Mutating a Minibinder for a Deazaflavin-Dependent Oxidoreductase

The surface this binder covers takes in the target's N-terminal tail, a stretch of loops and a helix bearing aromatic side chains. The target is a nitroreductase family deazaflavin-dependent oxidoreductase from Micromonosporaceae, and the binder is an 84-residue helical protein with a long acidic leading loop. All structures and binding effects here are predicted by computation, and none is measured in a laboratory.

Target sequence: MTELPVDQREYNRKLIAEFRASGRRIEDRPLLLLTTAGRRSGQPRTTPMMYIRVDDGMYVIASNAGAVNDPDWFRNLVAEPAVTVEAEGEEYAAVARPVADEDRPVLWTRICERYPFFTEHQNGVERKIPVVELLRRG

Starting binder: EDDDDEGGSSNDLYANFSRKINRLLKLAKKAKTYKDVLKQYKRFKAYEEGFKFEVGLSKKQEKWLDDVRKEFLELLEEAKKREQ

Folding the sequences together gives this model.
Amino acid sequence: MTELPVDQREYNRKLIAEFRASGRRIEDRPLLLLTTAGRRSGQPRTTPMMYIRVDDGMYVIASNAGAVNDPDWFRNLVAEPAVTVEAEGEEYAAVARPVADEDRPVLWTRICERYPFFTEHQNGVERKIPVVELLRRG
Amino acid sequence: EDDDDEGGSSNDLYANFSRKINRLLKLAKKAKTYKDVLKQYKRFKAYEEGFKFEVGLSKKQEKWLDDVRKEFLELLEEAKKREQ
């Protein structure tokens, strides 16, 4: 058996630095930095992740790359919805709002049409993968 | 384990990805038909694309995935020959 080479803290640190140095935009990748407050520590936690624009909304997907459990950044924003977003050349305060169950199905269908790999992620887990809207404050 | 620690959860993320990829390869090696090998290969491609978009891949990780892809392609060819 082989294992994926793991140097993620160094990779994330370099990606964050590159993103910020490049004017908060990376070509061919819809990337943002989301800063959440740690739900136990209160410490700021910055996570690079893809985002999706659907109509006027900006969304992040708590797929955790298809893993069984929700990512820590999602659990953090449930506890404290005030976040910082670095995206599309800007840095701003935002409120993170998980999409309600009644609104999710249409949105999820549109997301999966654009990025079919989310269908495989959802098929691979029993949890309903959260979709989170990022609502700019300012 | 700190449940608000990005680092700890990120390491679990990579371990989980590796386990899923290796499980798909194991299933493909045990598969009796071309169709079943192909099923696992399609799942592998979806996980790879998702990880690339959602997390990103280092050059070392891309190489690792290229090697896995080669194994799948060999299994597909072997299964195709068996069914001829």

Each trial mutates the binder and is compared with the best design so far, initially the starting one.

Q: Binder E54, in the second helix, packs against target M50, F117 and F118 and hydrogen-bonds to S63 and H121. What does E54I do?

A: It ranks worse, and the model cannot place the binder reliably. Isoleucine is shorter and has no polar tip, so the lost hydrogen bonds are a likely cause.

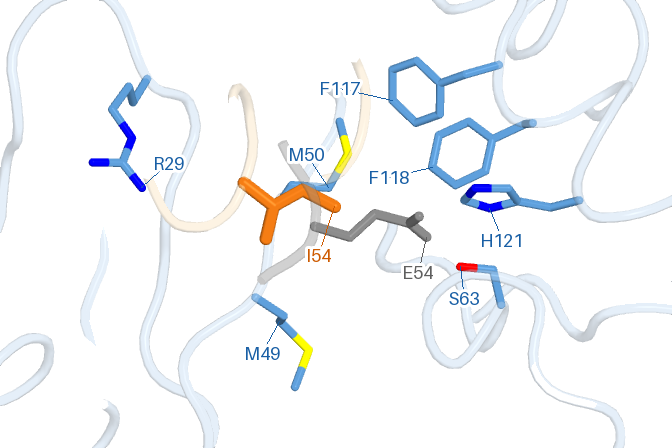
E54I near target M50, S63, F117 and H121, with the old side chain in gray, the new in orange and target residues in blue. Throughout, dashed lines are the polar contacts of just the one model drawn; the discussion ignores those that don't recur across predictions.

Q: Binder D4, in the leading loop, grazes target R39, R45 and their neighbors. Q61, in the third helix, rests on target L4 and P5 and bonds to the P5 backbone. How does D4H/Q61H fare?

A: It is predicted to be neutral. H4 stays peripheral, while H61 meets target L4 and Y11. Binder E54 loses several contacts, so gains and losses may cancel.

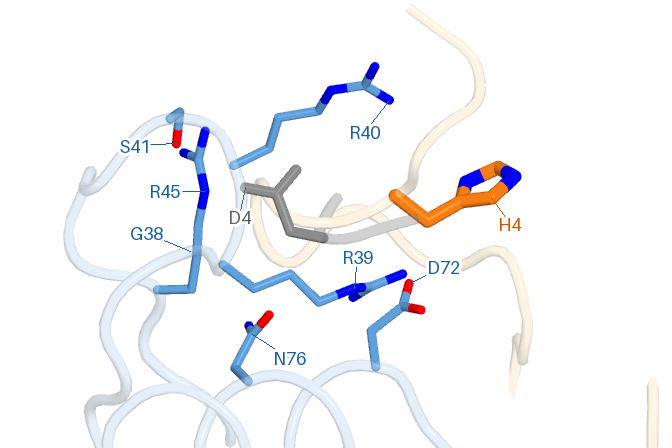
D4H beside target R39, R45 and D72.

Q: Binder W64, in the third helix, lies along target T2 through P5, hydrogen-bonding to T2 and the E3 backbone. What happens when it changes together with the loosely held D4, in D4T/W64V?

A: The rank holds about level. V64 reaches only target L4, and T4 brushes D72. The large ring appears dispensable here, though a new bond from binder D3 to target S41 may compensate.

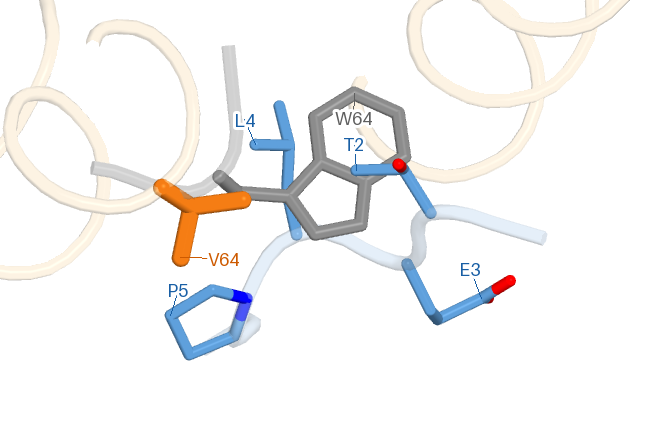
W64V beside target T2, E3, L4 and P5.

Q: In the binder's first helix, Y14 touches target L4, V6 and Q8, and N16 touches A67. What about Y14F/N16H?

A: Little change in affinity is expected. F14 keeps only target L4, H16 finds no lasting partner, and the helix loses bonds to the target's tail. These contacts seem to count for little.

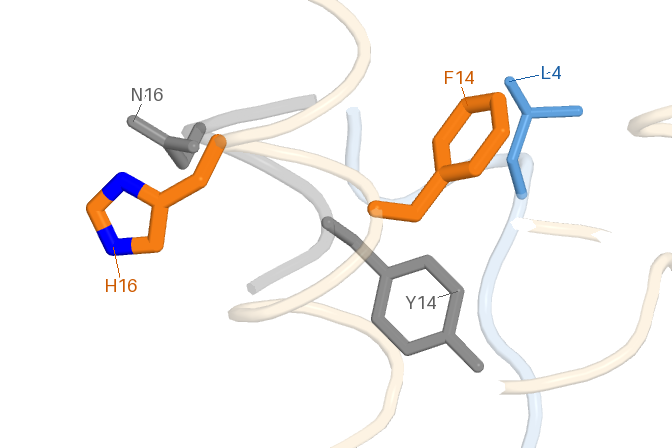
Y14F/N16H near target L4, with the old binder laid onto the new pose.

Q: Binder G50, in the second helix, is just within reach of target F117 and H121, and G56, in the following loop, of Y11 and R29. What comes of G50Y/G56I?

A: The pair is predicted to be neutral. Y50 nestles among target S63, A65, F117, F118 and H121, and I56 reaches L15. However, the binder shifts and E54 loses its bond to target S63, so the added bulk may only trade one fit for another.

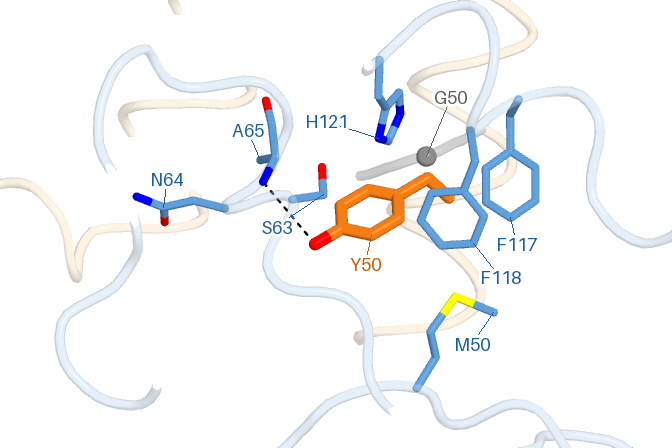
G50Y among target S63, A65, F117 and H121.

Q: Binder Y47, in the second helix, leans on target E120 and H121, near where E54 bonds to S63 and H121. How does Y47D/E54F compare?

A: It is less likely to bind, by the model, which finds no dependable arrangement. Aspartate could repel target E120, and phenylalanine cannot replace the glutamate's hydrogen bonds. Either could be responsible.

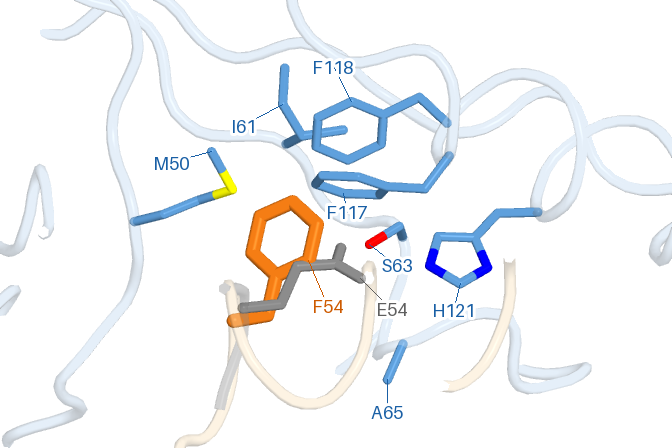
E54F near target M50, S63, F118 and H121, with the variant laid onto the earlier design's pose.

Q: Binder K20, in the first helix, bonds to the backbone of target G66, while W64 covers the target's tail. What does K20T/W64Y do?

A: It ranks about the same. T20 loses touch with the target, but Y64 still spans T2 through P5 and bonds to the T2 backbone. Tyrosine seems an adequate substitute, and the lysine's bond looks optional.

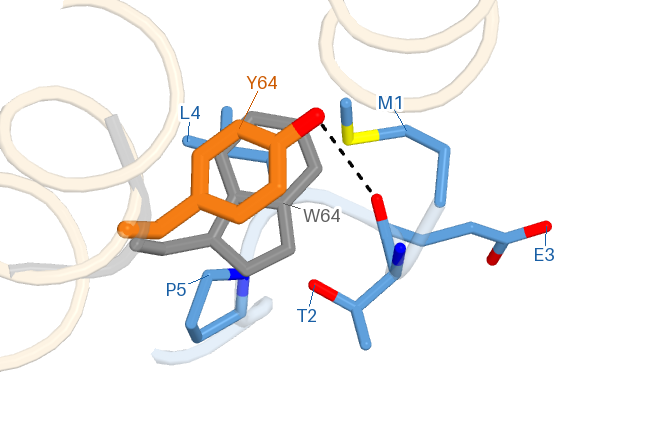
W64Y along target M1 through P5.

Q: At the start of the binder's first helix, L13 packs against target N64 and A65, and Y14 against L4, V6 and Q8. What follows from L13P/Y14S?

A: The pair is expected to enhance affinity and is carried forward. S14 hydrogen-bonds to target Q8, while P13 only skims Q8 and N64. Proline often suits a helix's first turn, and serine fits a polar partner, but neither can be credited alone.

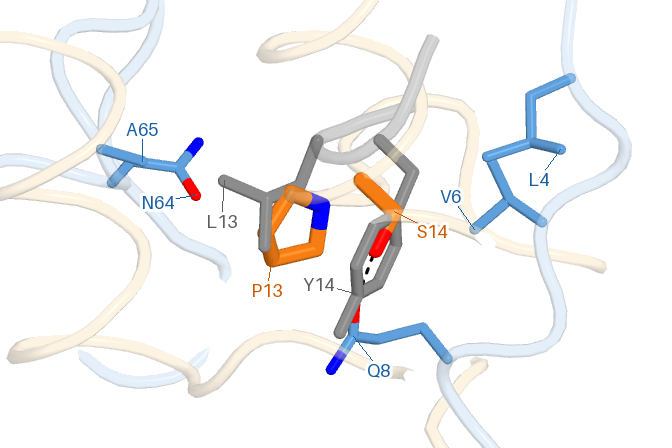
L13P/Y14S near target L4, V6, Q8, N64 and A65.

Q: Binder F51, in the second helix, now rests against target A65. What is the effect of F51V?

A: It is predicted to be deleterious. Valine scarcely reaches A65, and binder E54 loses its hold on target F117, F118 and H121. The ring may help position this helix, which also favors phenylalanine over a branched valine.

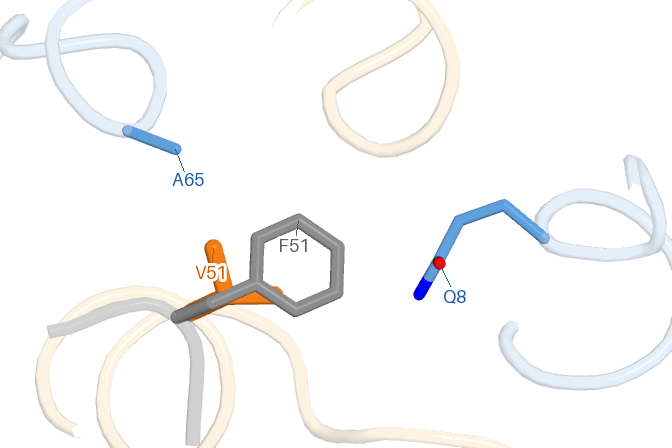
F51V near target Q8 and A65.

Q: Binder D4 still hovers near target R39 and R45, and E54 sits on M50, F117 and F118 with a bond to H121. Where does D4L/E54Q rank?

A: It ranks about level with the best design so far. The leucine only grazes target R45. Q54 keeps the packing and bonds to target S63, H121 and the A65 backbone, suggesting that length and a polar tip matter more here than charge.

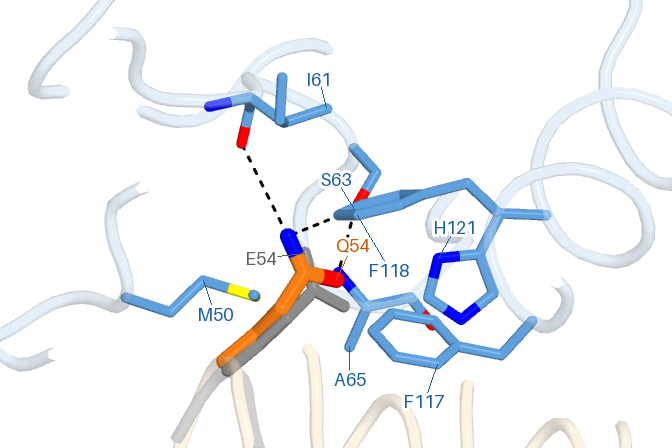
E54Q among target M50, S63, A65, F117, F118 and H121.

Q: Binder D4 lies loosely by target R39 and R45, and G50 lies close to F117 and H121. What does D4R/G50V bring?

A: It is expected to reduce affinity sharply, and no trustworthy complex emerges. The new arginine may be repelled by the target's arginines, or valine may sit badly in the helix. Tyrosine was tolerated at position 50 alongside G56I, so size alone is an unlikely explanation.

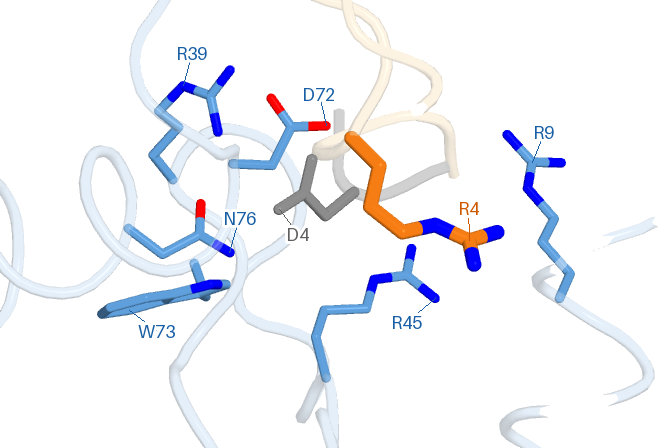
D4R near target R9, R39, R45 and D72.

Q: Binder D5, in the leading loop, brushes target R45, and F53, in the second helix, covers M50, Y115 and F117. How does D5E/F53M do?

A: It is more likely to bind, by the model, and becomes the best design so far. M53 keeps those partners and reaches target P30, while E5 stays loosely placed. Flexible methionine may fit this nonpolar patch better, though the two mutations are not tested apart.

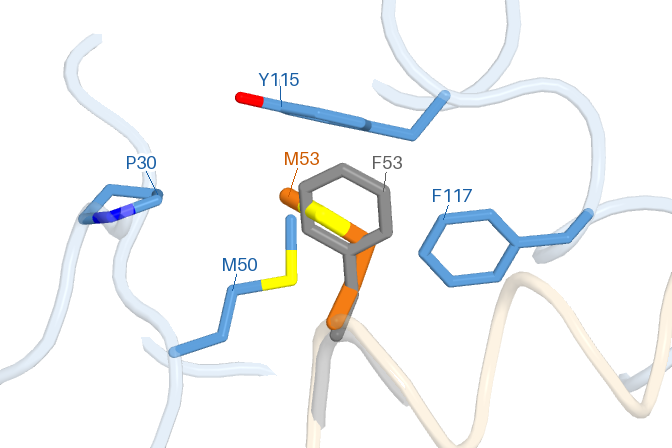
F53M against target P30, M50, Y115 and F117.

Q: Binder E6, in the leading loop, bonds to the backbone of target D72 and W73, close to D72's negative charge. What does E6S change?

A: It is predicted to be neutral. Serine makes only glancing contact with D72, so relief from repulsion may offset the lost bonds.

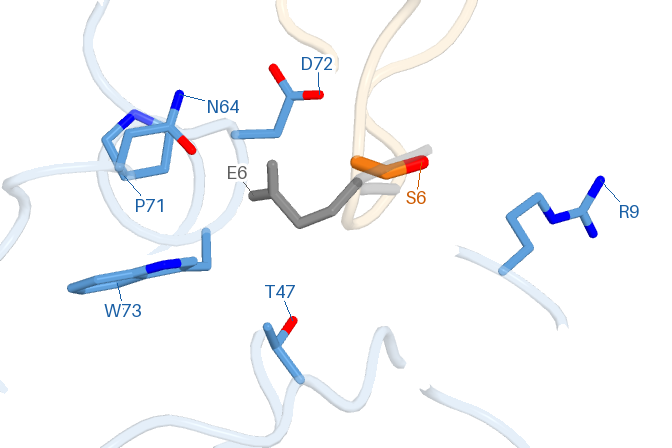
E6S near target D72 and W73.

Q: Binder S14 touches target V6 and bonds to Q8, while M53 lies on P30, M50, Y115 and F117. What about S14Y/M53D?

A: It ranks far worse. Y14 packs against target L4 and Q8, but D53 keeps only F117, and binder R43 loses its salt bridge to target E120. A charge on a nonpolar patch is the likelier cause, though restoring the tyrosine may contribute.

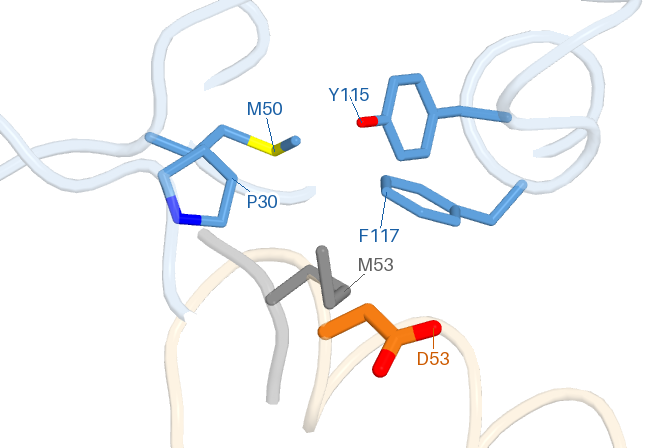
M53D near target P30, M50, Y115 and F117.

Q: Binder E1, at the tip of the leading loop, has no persistent partner. What does E1D do?

A: Affinity is expected to stay about the same. D1 just brushes target R39, and keeping the charge at a loose end probably alters little.

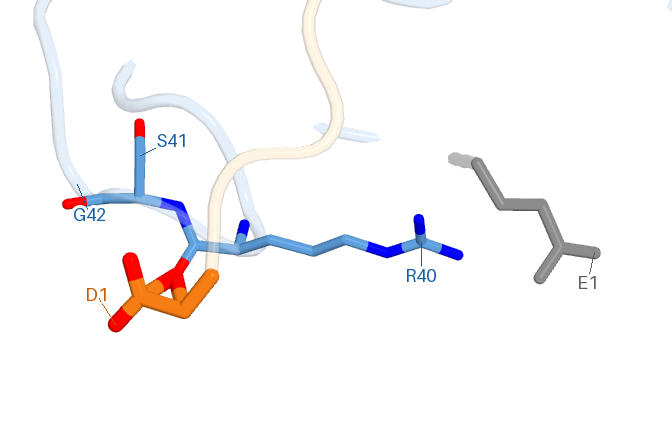
E1D near target R40, S41 and G42, with the old binder laid onto the new pose.

Q: Binder Q61 now packs against target L4 and V6. How does Q61M fare?

A: It is predicted to be beneficial and is kept. M61 retains both partners and adds target Y11, while binder F17 regains target L4. A long, flexible, nonpolar side chain probably suits this greasy cluster better than an amide.

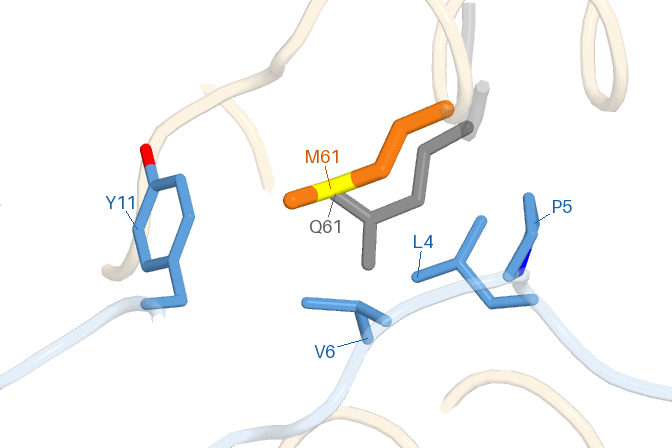
Q61M among target L4, P5, V6 and Y11.

Q: Binder A46, in the second helix, touches target F117 and E120. What happens with A46L?

A: The rank is essentially unchanged. Leucine extends to target P116, but binder E54 loses its bond to target S63, which may cancel the gain.

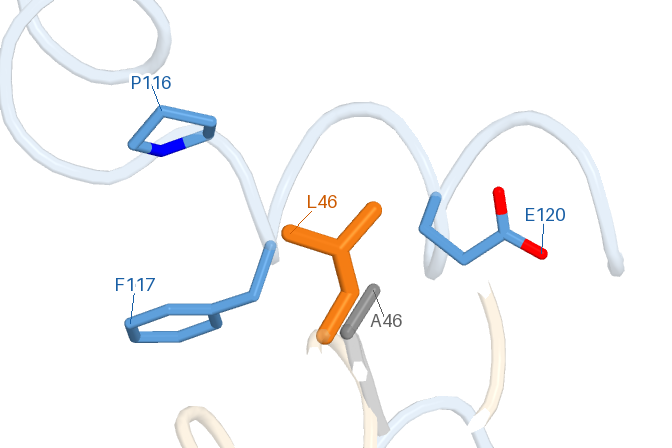
A46L beside target P116, F117 and E120.

Q: Binder R43, in the second helix, forms a salt bridge with target E120, and M61 contacts L4, V6 and Y11. What is the result of R43L/M61I?

A: It is less likely to bind, by the model. L43 touches target E120 without pairing with its charge, and the shorter I61 reaches only L4. Either loss could explain the decline.

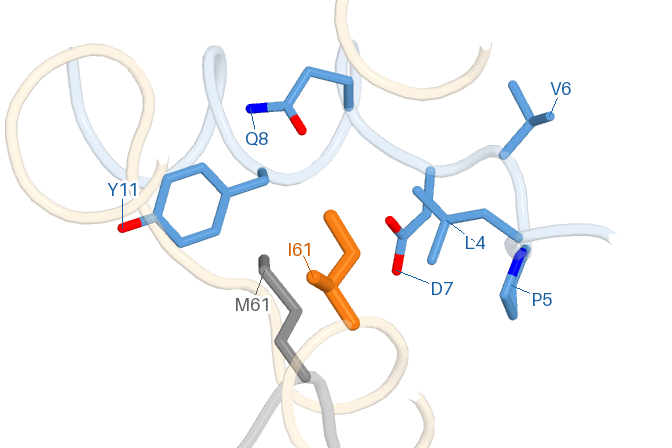
M61I near target L4, V6 and Y11.

The best design overall carries D5E/L13P/Y14S/F53M/Q61M. It ranks far better than the start, and its interface is predicted with confidence.

Final binder: EDDDEEGGSSNDPSANFSRKINRLLKLAKKAKTYKDVLKQYKRFKAYEEGFKMEVGLSKKMEKWLDDVRKEFLELLEEAKKREQ

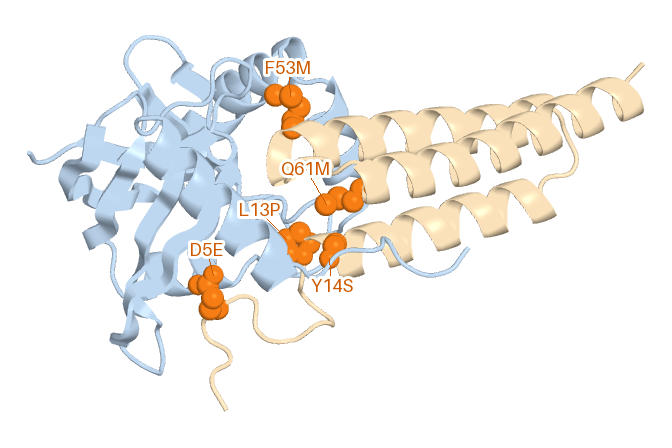
The final complex, with the target in pale blue, the binder in pale orange and side chains that differ from the start as orange spheres.

The predictions favor a second helix fitted to the surface around target M50, F117 and H121. Binder position 54 prefers a long side chain with a polar tip, glutamate or glutamine, and position 51 prefers phenylalanine to valine. Position 53 appears to need a nonpolar residue such as methionine. R43 and Y47 seem worth keeping opposite target E120, although both are changed only in pairs.

Along the target's N-terminal segment, the predictions favor methionine at binder position 61, against target L4, V6 and Y11, and the P13/S14 pair beside target Q8. Position 64 and the leading loop tolerate more variety. The model argues against purely nonpolar residues at 54 and, less directly, against aspartate at 47 or 53 and the combination of arginine at 4 with valine at 50.